# Designing a minibinder for an Opisthorchiidae PB1 domain protein

The target is a PB1 domain-containing protein from Opisthorchiidae.

Target sequence: MPVVKIHLKLPEPKKPEVCRWTPNKPLNDLTIKDIHNRCEKMDDGTYDNYSIRWNDGTDMCLITNNDQLREAIRLQRAKIKDTEEEFSFYVEAHPPVKSAGGRPAARPR

Starting binder: STYYYYFDMKDADGNKYTLWVDKNGKPAVEAKNGEMVDYDKASYDEKTGIFLIFKWDKDDNLHLVEYKYIPQ

Folding the sequences together gives this model.
Amino acid sequence: MPVVKIHLKLPEPKKPEVCRWTPNKPLNDLTIKDIHNRCEKMDDGTYDNYSIRWNDGTDMCLITNNDQLREAIRLQRAKIKDTEEEFSFYVEAHPPVKSAGGRPAARPR
Amino acid sequence: STYYYYFDMKDADGNKYTLWVDKNGKPAVEAKNGEMVDYDKASYDEKTGIFLIFKWDKDDNLHLVEYKYIPQ
């Protein structure tokens, strides 16, 4: 059975987390939102903004649409030989923008 | 919309933008010519100084932009 391995990087001081997950849908139907939803479960809803990357062997490639996700799955599958399929994604959770870092709005729109 | 706070920022080419955030945390990005684009979420990484700003479309695609914070 295909397994998705989520490598979730959390903002310091939290340690990175790794989760193995078997989606309840075919991988060809997997969406970026499915990965976001899984990451929200991993961090108990603490974050809601994530960047998703996969390693093509040379670079950490950003995934911003479902066509890119499908291509990442296709290319990772092409490298899997004689073992249970395991698809790795590297996800970074991002803290929300804090008012303490911004200036009070003095300019009306 | 009434904005609560703002940040100055730039893209990789040095073009300047303003990130506006309302009381609910909803972001909008203003270009130098005054054009505004509404987004869904904005995040900031203090170590890199990078804003990550995104919105979902109807097909669950992610429209993502990154900007560098310009400190005051």
């Amino acid at each position: 059975m295909p397994v998705v391995k989520i490598h979730l990087k959390l903002p310091e001081p939290k340690k990175p987390e790794v989760c193995r997950w078997t989606p309840n849908k075919p991988l060809n139907d997997l969406t970026i939102k499915d990965i976001h939803n899984r990451c929200e479960k991993m961090d108990d809803g603490t974050y809601d903004n994530y960047s998703i990357r996969w390693n093509d062997g040379t670079d950490m490639c950003l995934i911003t649409n479902n066509d890119q996700l499908r291509e990442a799955i296709r290319l990772q599958r092409a490298k899997i030989k004689d073992t249970e399929e395991e698809f790795s994604f590297y996800v970074e959770a991002h803290p929300p923008v804090k008012s303490a870092g911004g200036r009070p709005a003095a300019r009306p729109r | 919309s009434t904005y609560y706070y703002y940040f100055d920022m730039k893209d990789a080419d040095g073009n300047k933008y303003t990130l506006w955030v309302d009381k609910n945390g909803k972001p909008a990005v203003e270009a130098k010519n005054g054009e505004m684009v509404d987004y869904d979420k904005a995040s900031y990484d203090e170590k890199t100084g990078i804003f990550l700003i995104f919105k979902w479309d109807k097909d669950d695609n992610l429209h993502l932009v990154e900007y560098k914070y310009i400190p005051q």

Every structure and binding outcome described here was computed, not measured.

## The binder's strands and neighbouring loops

The first mutant combined Y6H, L62Q and L64R, and was a better predicted binder. In the binder's first strand, H6 kept the backbone hydrogen bond to target R103 but lost tyrosine's side-chain contacts. In the sixth strand, Q62 added a hydrogen bond to target H36 and packed against I32 and T64, while R64 hydrogen-bonded to target S51. Polar side chains may suit this partly polar surface, though no single change can take the credit. All three were carried forward.

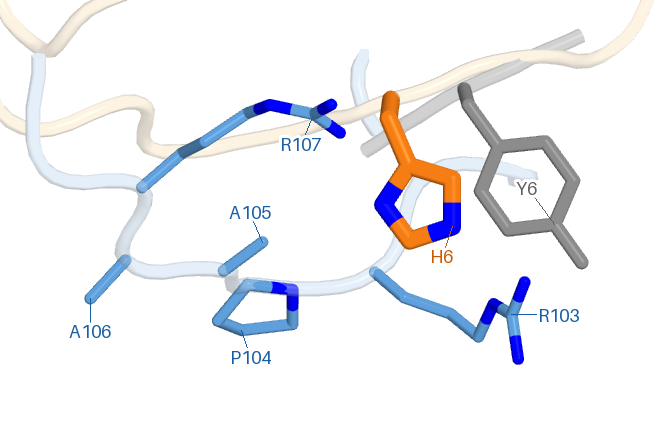
Y6H beside target R103 to R107, with the old side chain gray, the new one orange and the target blue. Throughout, dashed lines are the polar contacts of just the one model drawn; a bond that most other predictions lack is treated as absent in the text.

With A42Q and Q72A, the modelled interaction got weaker. Glutamine in the fourth strand reached target N49, P96 and V97, which alanine had only grazed, but shortening the binder's last residue removed a hydrogen bond to target R103. Either that loss or the extra bulk at 42 could be responsible.

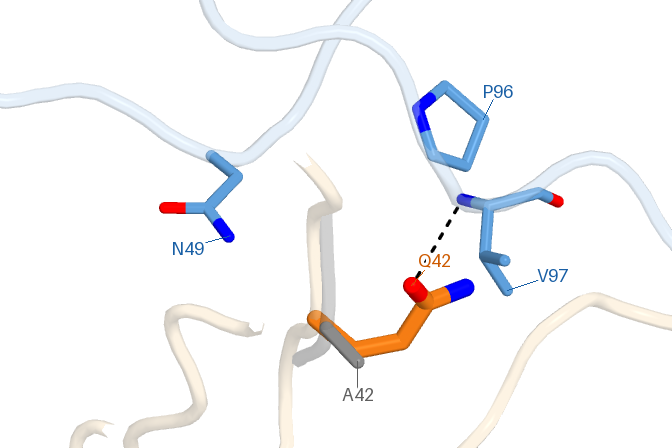
A42Q with target N49, P96 and V97.

Y5S with A42L ranked far worse, and the binder could no longer be placed reliably. Y5, in the first strand, had rested against target G102 and R103. Serine offers less surface there, and leucine may have crowded the target near V97.

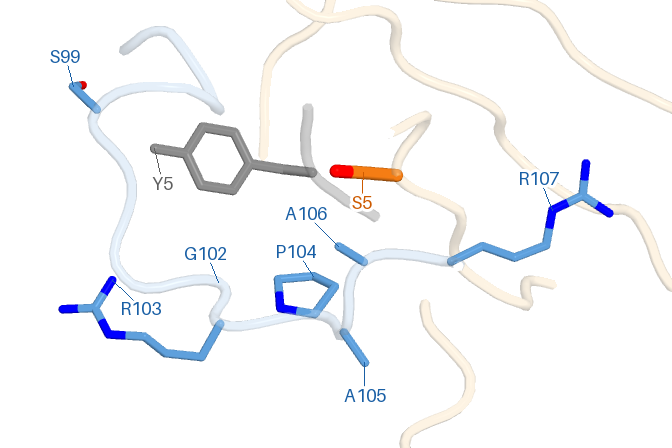
Y5S with target S99 and G102 to R107.

F54Y was predicted to be deleterious. This fifth-strand phenylalanine had packed against target H36 and N49. Tyrosine gained a hydrogen bond to the backbone of target D48 but left H36, and binder Q62 lost its own bond to H36. The added hydroxyl apparently cost more than it earned.

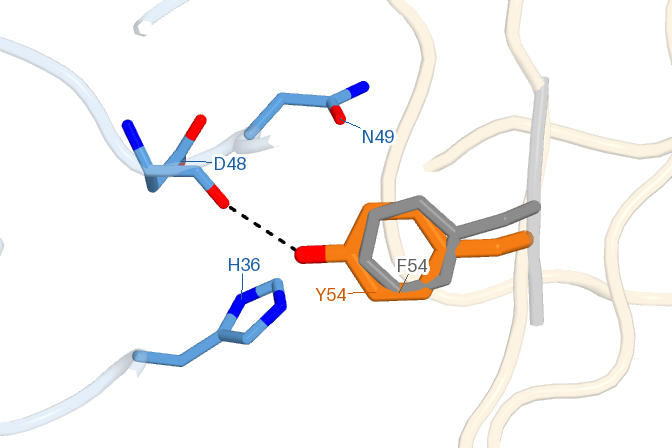
F54Y with target H36, D48 and N49.

S43Y made a much poorer predicted binder, with no dependable binding arrangement. The small fourth-strand serine had sat against target H94 and hydrogen-bonded to N49 and the P95 backbone. An aromatic ring probably does not fit that space.

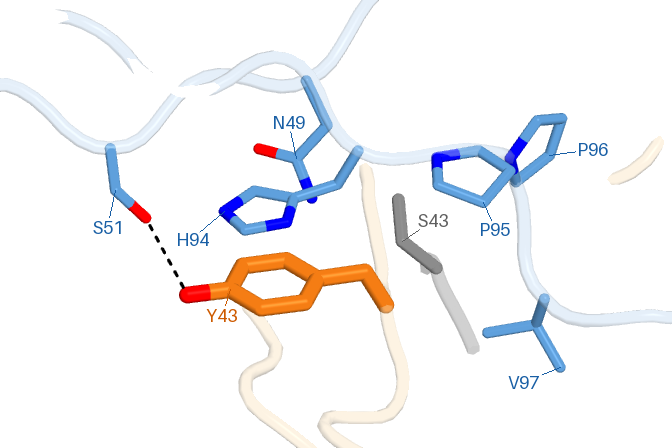
S43Y with target N49, S51 and H94 to V97.

Together, Y4F and Q72K were predicted to be neutral. First-strand residue 4 bonded to target A105 through its backbone, which phenylalanine does equally well. K72 lost the hydrogen bond to target R103, but binder D8 formed a salt bridge with that arginine, perhaps compensating. Neither change was kept.

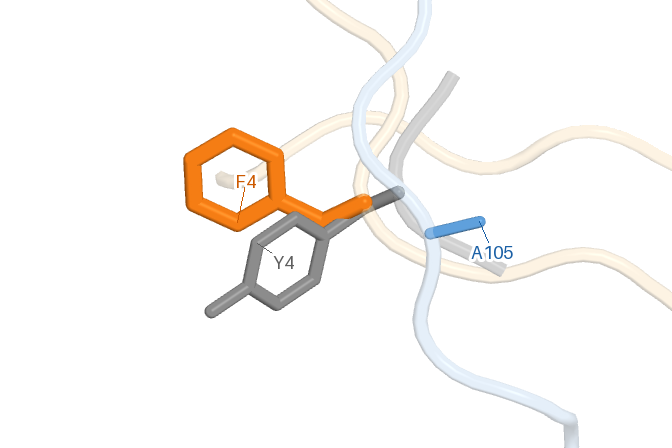
Y4F with target A105.

W56Y was predicted to be beneficial. The fifth-strand tryptophan had lain against I32, K33 and H36 on a target helix. Tyrosine kept only H36 of these but hydrogen-bonded to target N49, which binder S43 released. Binder A42 also regained a backbone bond to target V97, and D8 paired with R103. A smaller ring with a polar tip may let the interface settle better. This became the best design so far.

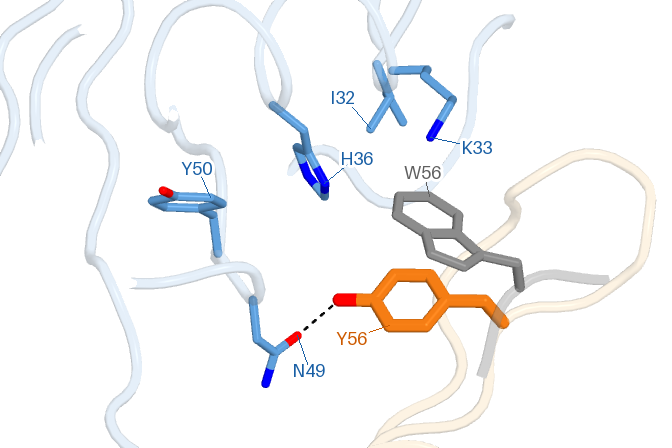
W56Y with target I32, K33, H36, N49 and Y50.

## Binder loops and the first, fourth and fifth strands

Changing the binder with K32E was predicted to be very damaging, and left its position on the target uncertain. This loop lysine had made no consistent contact with the target, so the contacts do not explain the result.

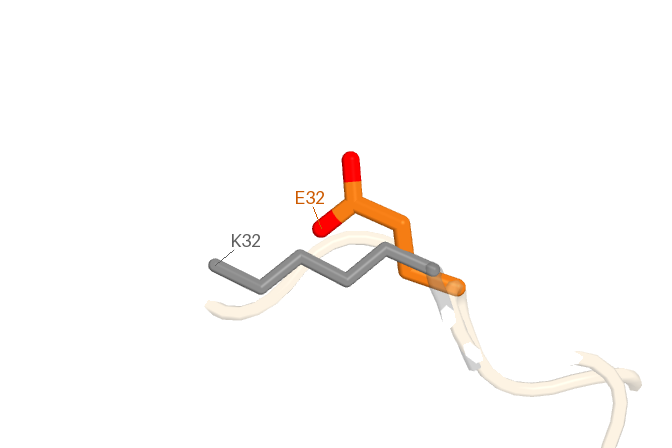
K32E laid onto the earlier design's pose, with no target residue near enough to draw.

The pair Y3Q and S43E ranked far worse and gave no trustworthy complex. Y3, in the binder's opening loop, had packed against target R109, while S43 touched H94. Losing the ring may have mattered, but this was also another larger side chain at 43, consistent with a cramped site.

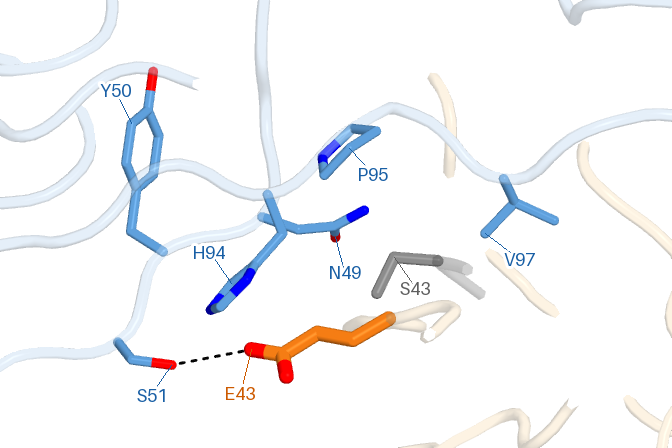
S43E with target N49 to S51, H94, P95 and V97.

The modelled interaction was also much weaker with Y5V, K41G and Y44L, and the docking became unreliable. Y5 had lain along target S99, G102 and P104, whereas Y44 hardly reached the target. Fourth-strand K41 had formed a salt bridge with target D48 and packed against N49. Glycine can do neither and tends to destabilize strands, making it a plausible contributor.

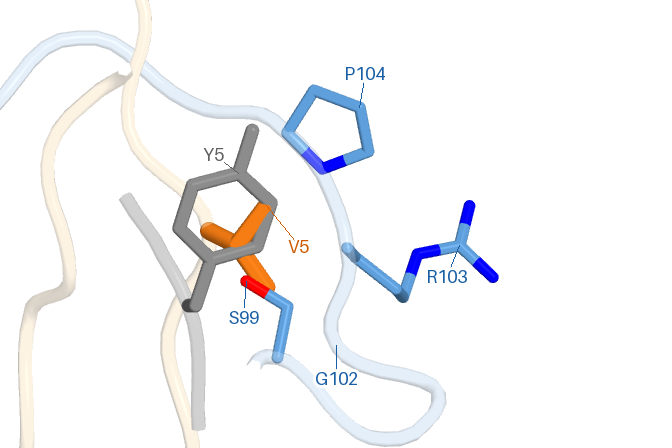
Y5V with target S99 and G102 to P104.

Next came T2D, Y56W and Q62L, a far poorer predicted binder. D2 gave up threonine's packing against target R107. The other two changes restored starting residues: W56 returned to the target helix and lost the hydrogen bond to N49, while L62 could not make the bond that Q62 by then had with the target's Y50 backbone. This fits a preference for hydrogen-bonding side chains here, although T2D clouds the comparison.

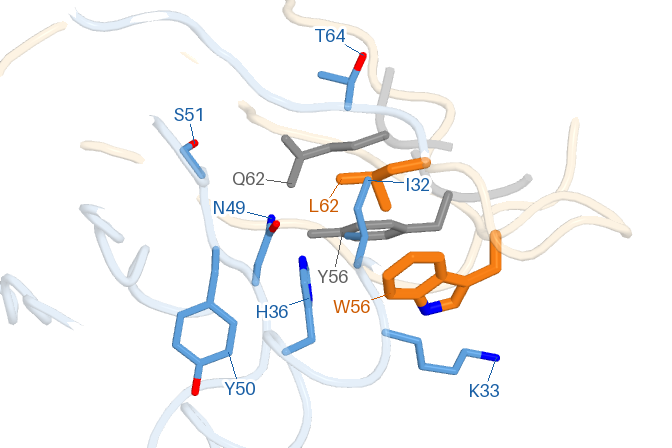
Q62L and Y56W with target I32, K33, H36, N49 to S51 and T64.

Y5D, Y44F and L52Y together ranked far worse, with no clear placement of the binder. Y44 and fifth-strand L52 had only brushed the target's H94 to V97 stretch. Aspartate at 5 removed the ring lying along the target and is poorly suited to strands, while tyrosine at 52 may have been too bulky.

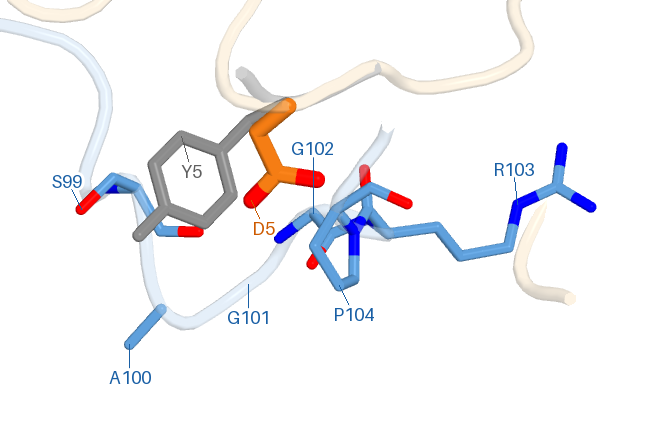
Y5D laid onto the earlier design's pose, with target S99 to P104.

K41A with Y69W was predicted to be strongly deleterious, and the complex was again poorly defined. Sixth-strand Y69 had made only glancing contact with target G101. Alanine at 41 cannot pair with target D48, a likely cost, though the larger tryptophan may have contributed.

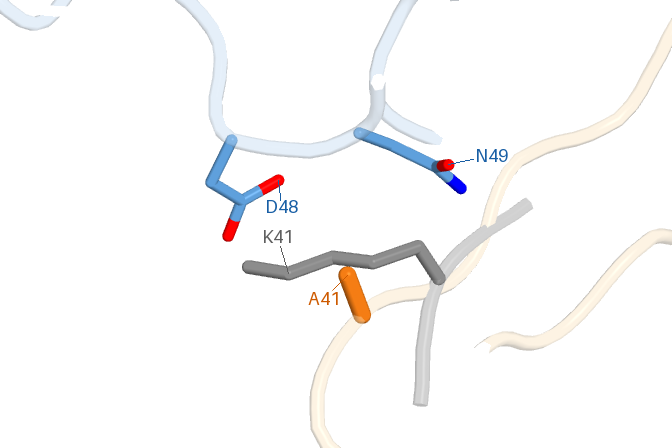
K41A with target D48 and N49.

The mutant carrying S1A and K41H was a much poorer predicted binder and lacked a reliable fit. S1 had bonded to target R109 through its backbone, which alanine could in principle preserve. Suspicion therefore falls on histidine, which is shorter than lysine and usually uncharged, making it a poor partner for target D48.

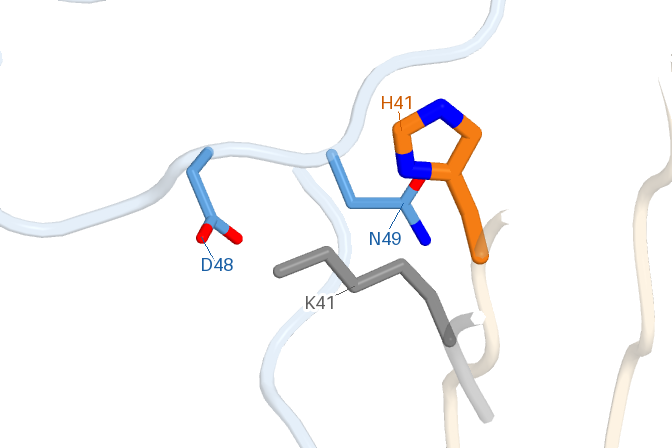
K41H laid onto the earlier design's pose, with target D48 and N49.

## The target's helix and C-terminal tail

Y5K with D60F was predicted to be advantageous. K5 only skimmed the target's tail between K98 and P104, so tyrosine's packing there was dispensable in this combination. In the sixth strand, D60 had hardly touched target K33, whereas F60 packed against I32, K33 and H36. Binder D59 and N61 also gained hydrogen bonds to target N66. The ring probably helped by covering the helix surface that W56 had once occupied. Both changes joined the best design so far.

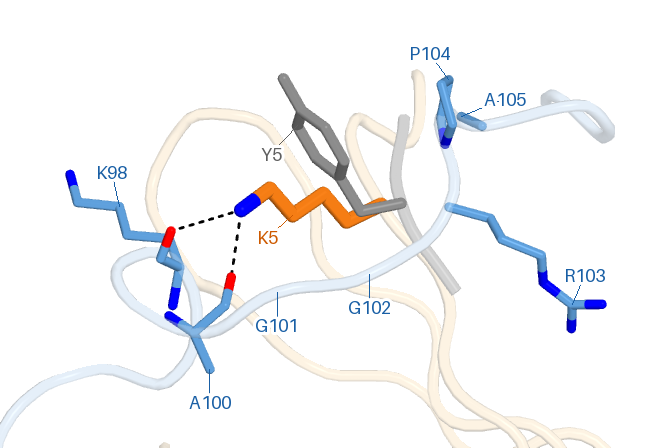
Y5K with target K98 and A100 to A105.

With K41G and F60D, the modelled interaction got much weaker. G41 lost its hold on target D48 and N49, and D60 gave up the packing against the helix. Binder Y56 also lost its hydrogen bond to target N49. The result supports both K41 and F60 without separating their contributions.

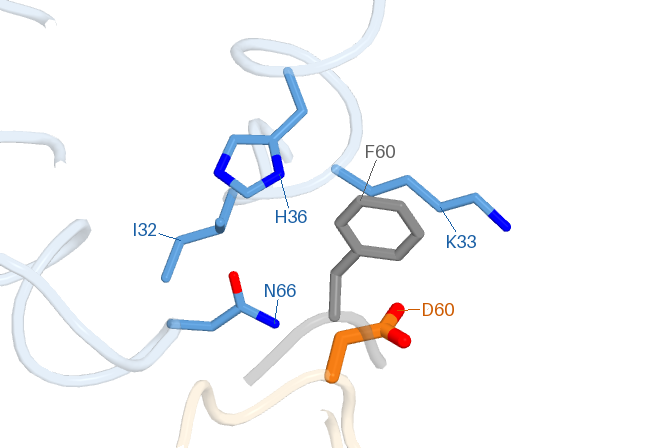
F60D with target I32, K33, H36 and N66.

## The whole interface

The best design overall was the Y5K and D60F mutant, which also carried Y6H, W56Y, L62Q and L64R. It ranked far better than the start, and its interface was predicted with confidence.

Final binder: STYYKHFDMKDADGNKYTLWVDKNGKPAVEAKNGEMVDYDKASYDEKTGIFLIFKYDKDFNQHRVEYKYIPQ

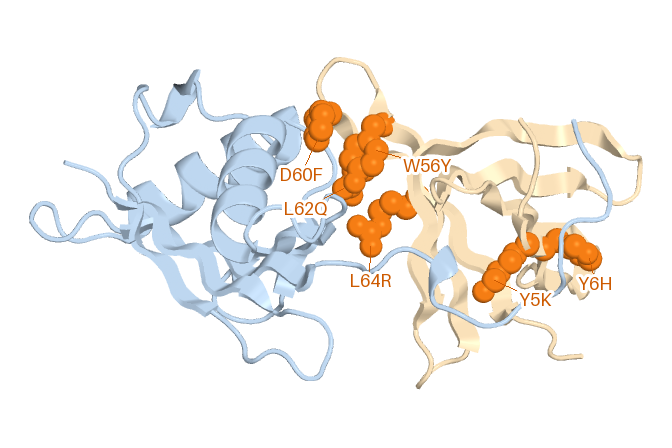
The final complex, with the target pale blue, the binder pale orange and side chains that differ from the start as orange spheres.

The predictions favor a binder that follows the target's tail with backbone hydrogen bonds, from binder positions 1, 4, 6 and 42 to target R109, A105, R103 and V97. Binder F7 and F51 supply aromatic packing against V97, and D8 offers a negative charge to R103.

Around target D48, N49 and H94, they favor lysine at binder position 41, a small serine at 43, phenylalanine at 54 and tyrosine at 56. The target's I32, K33 and H36 appear to welcome an aromatic ring at binder position 60. Binder Q62 and R64 provide polar partners for the target's Y50 backbone and S51, although their benefit was seen only in combination.

The predictions argue against bulk at binder position 43, a hydroxyl on F54 and glutamate at 32. Replacing K41, enlarging A42 or putting serine, valine or aspartate at 5 also looks risky, though each was tried only alongside other changes.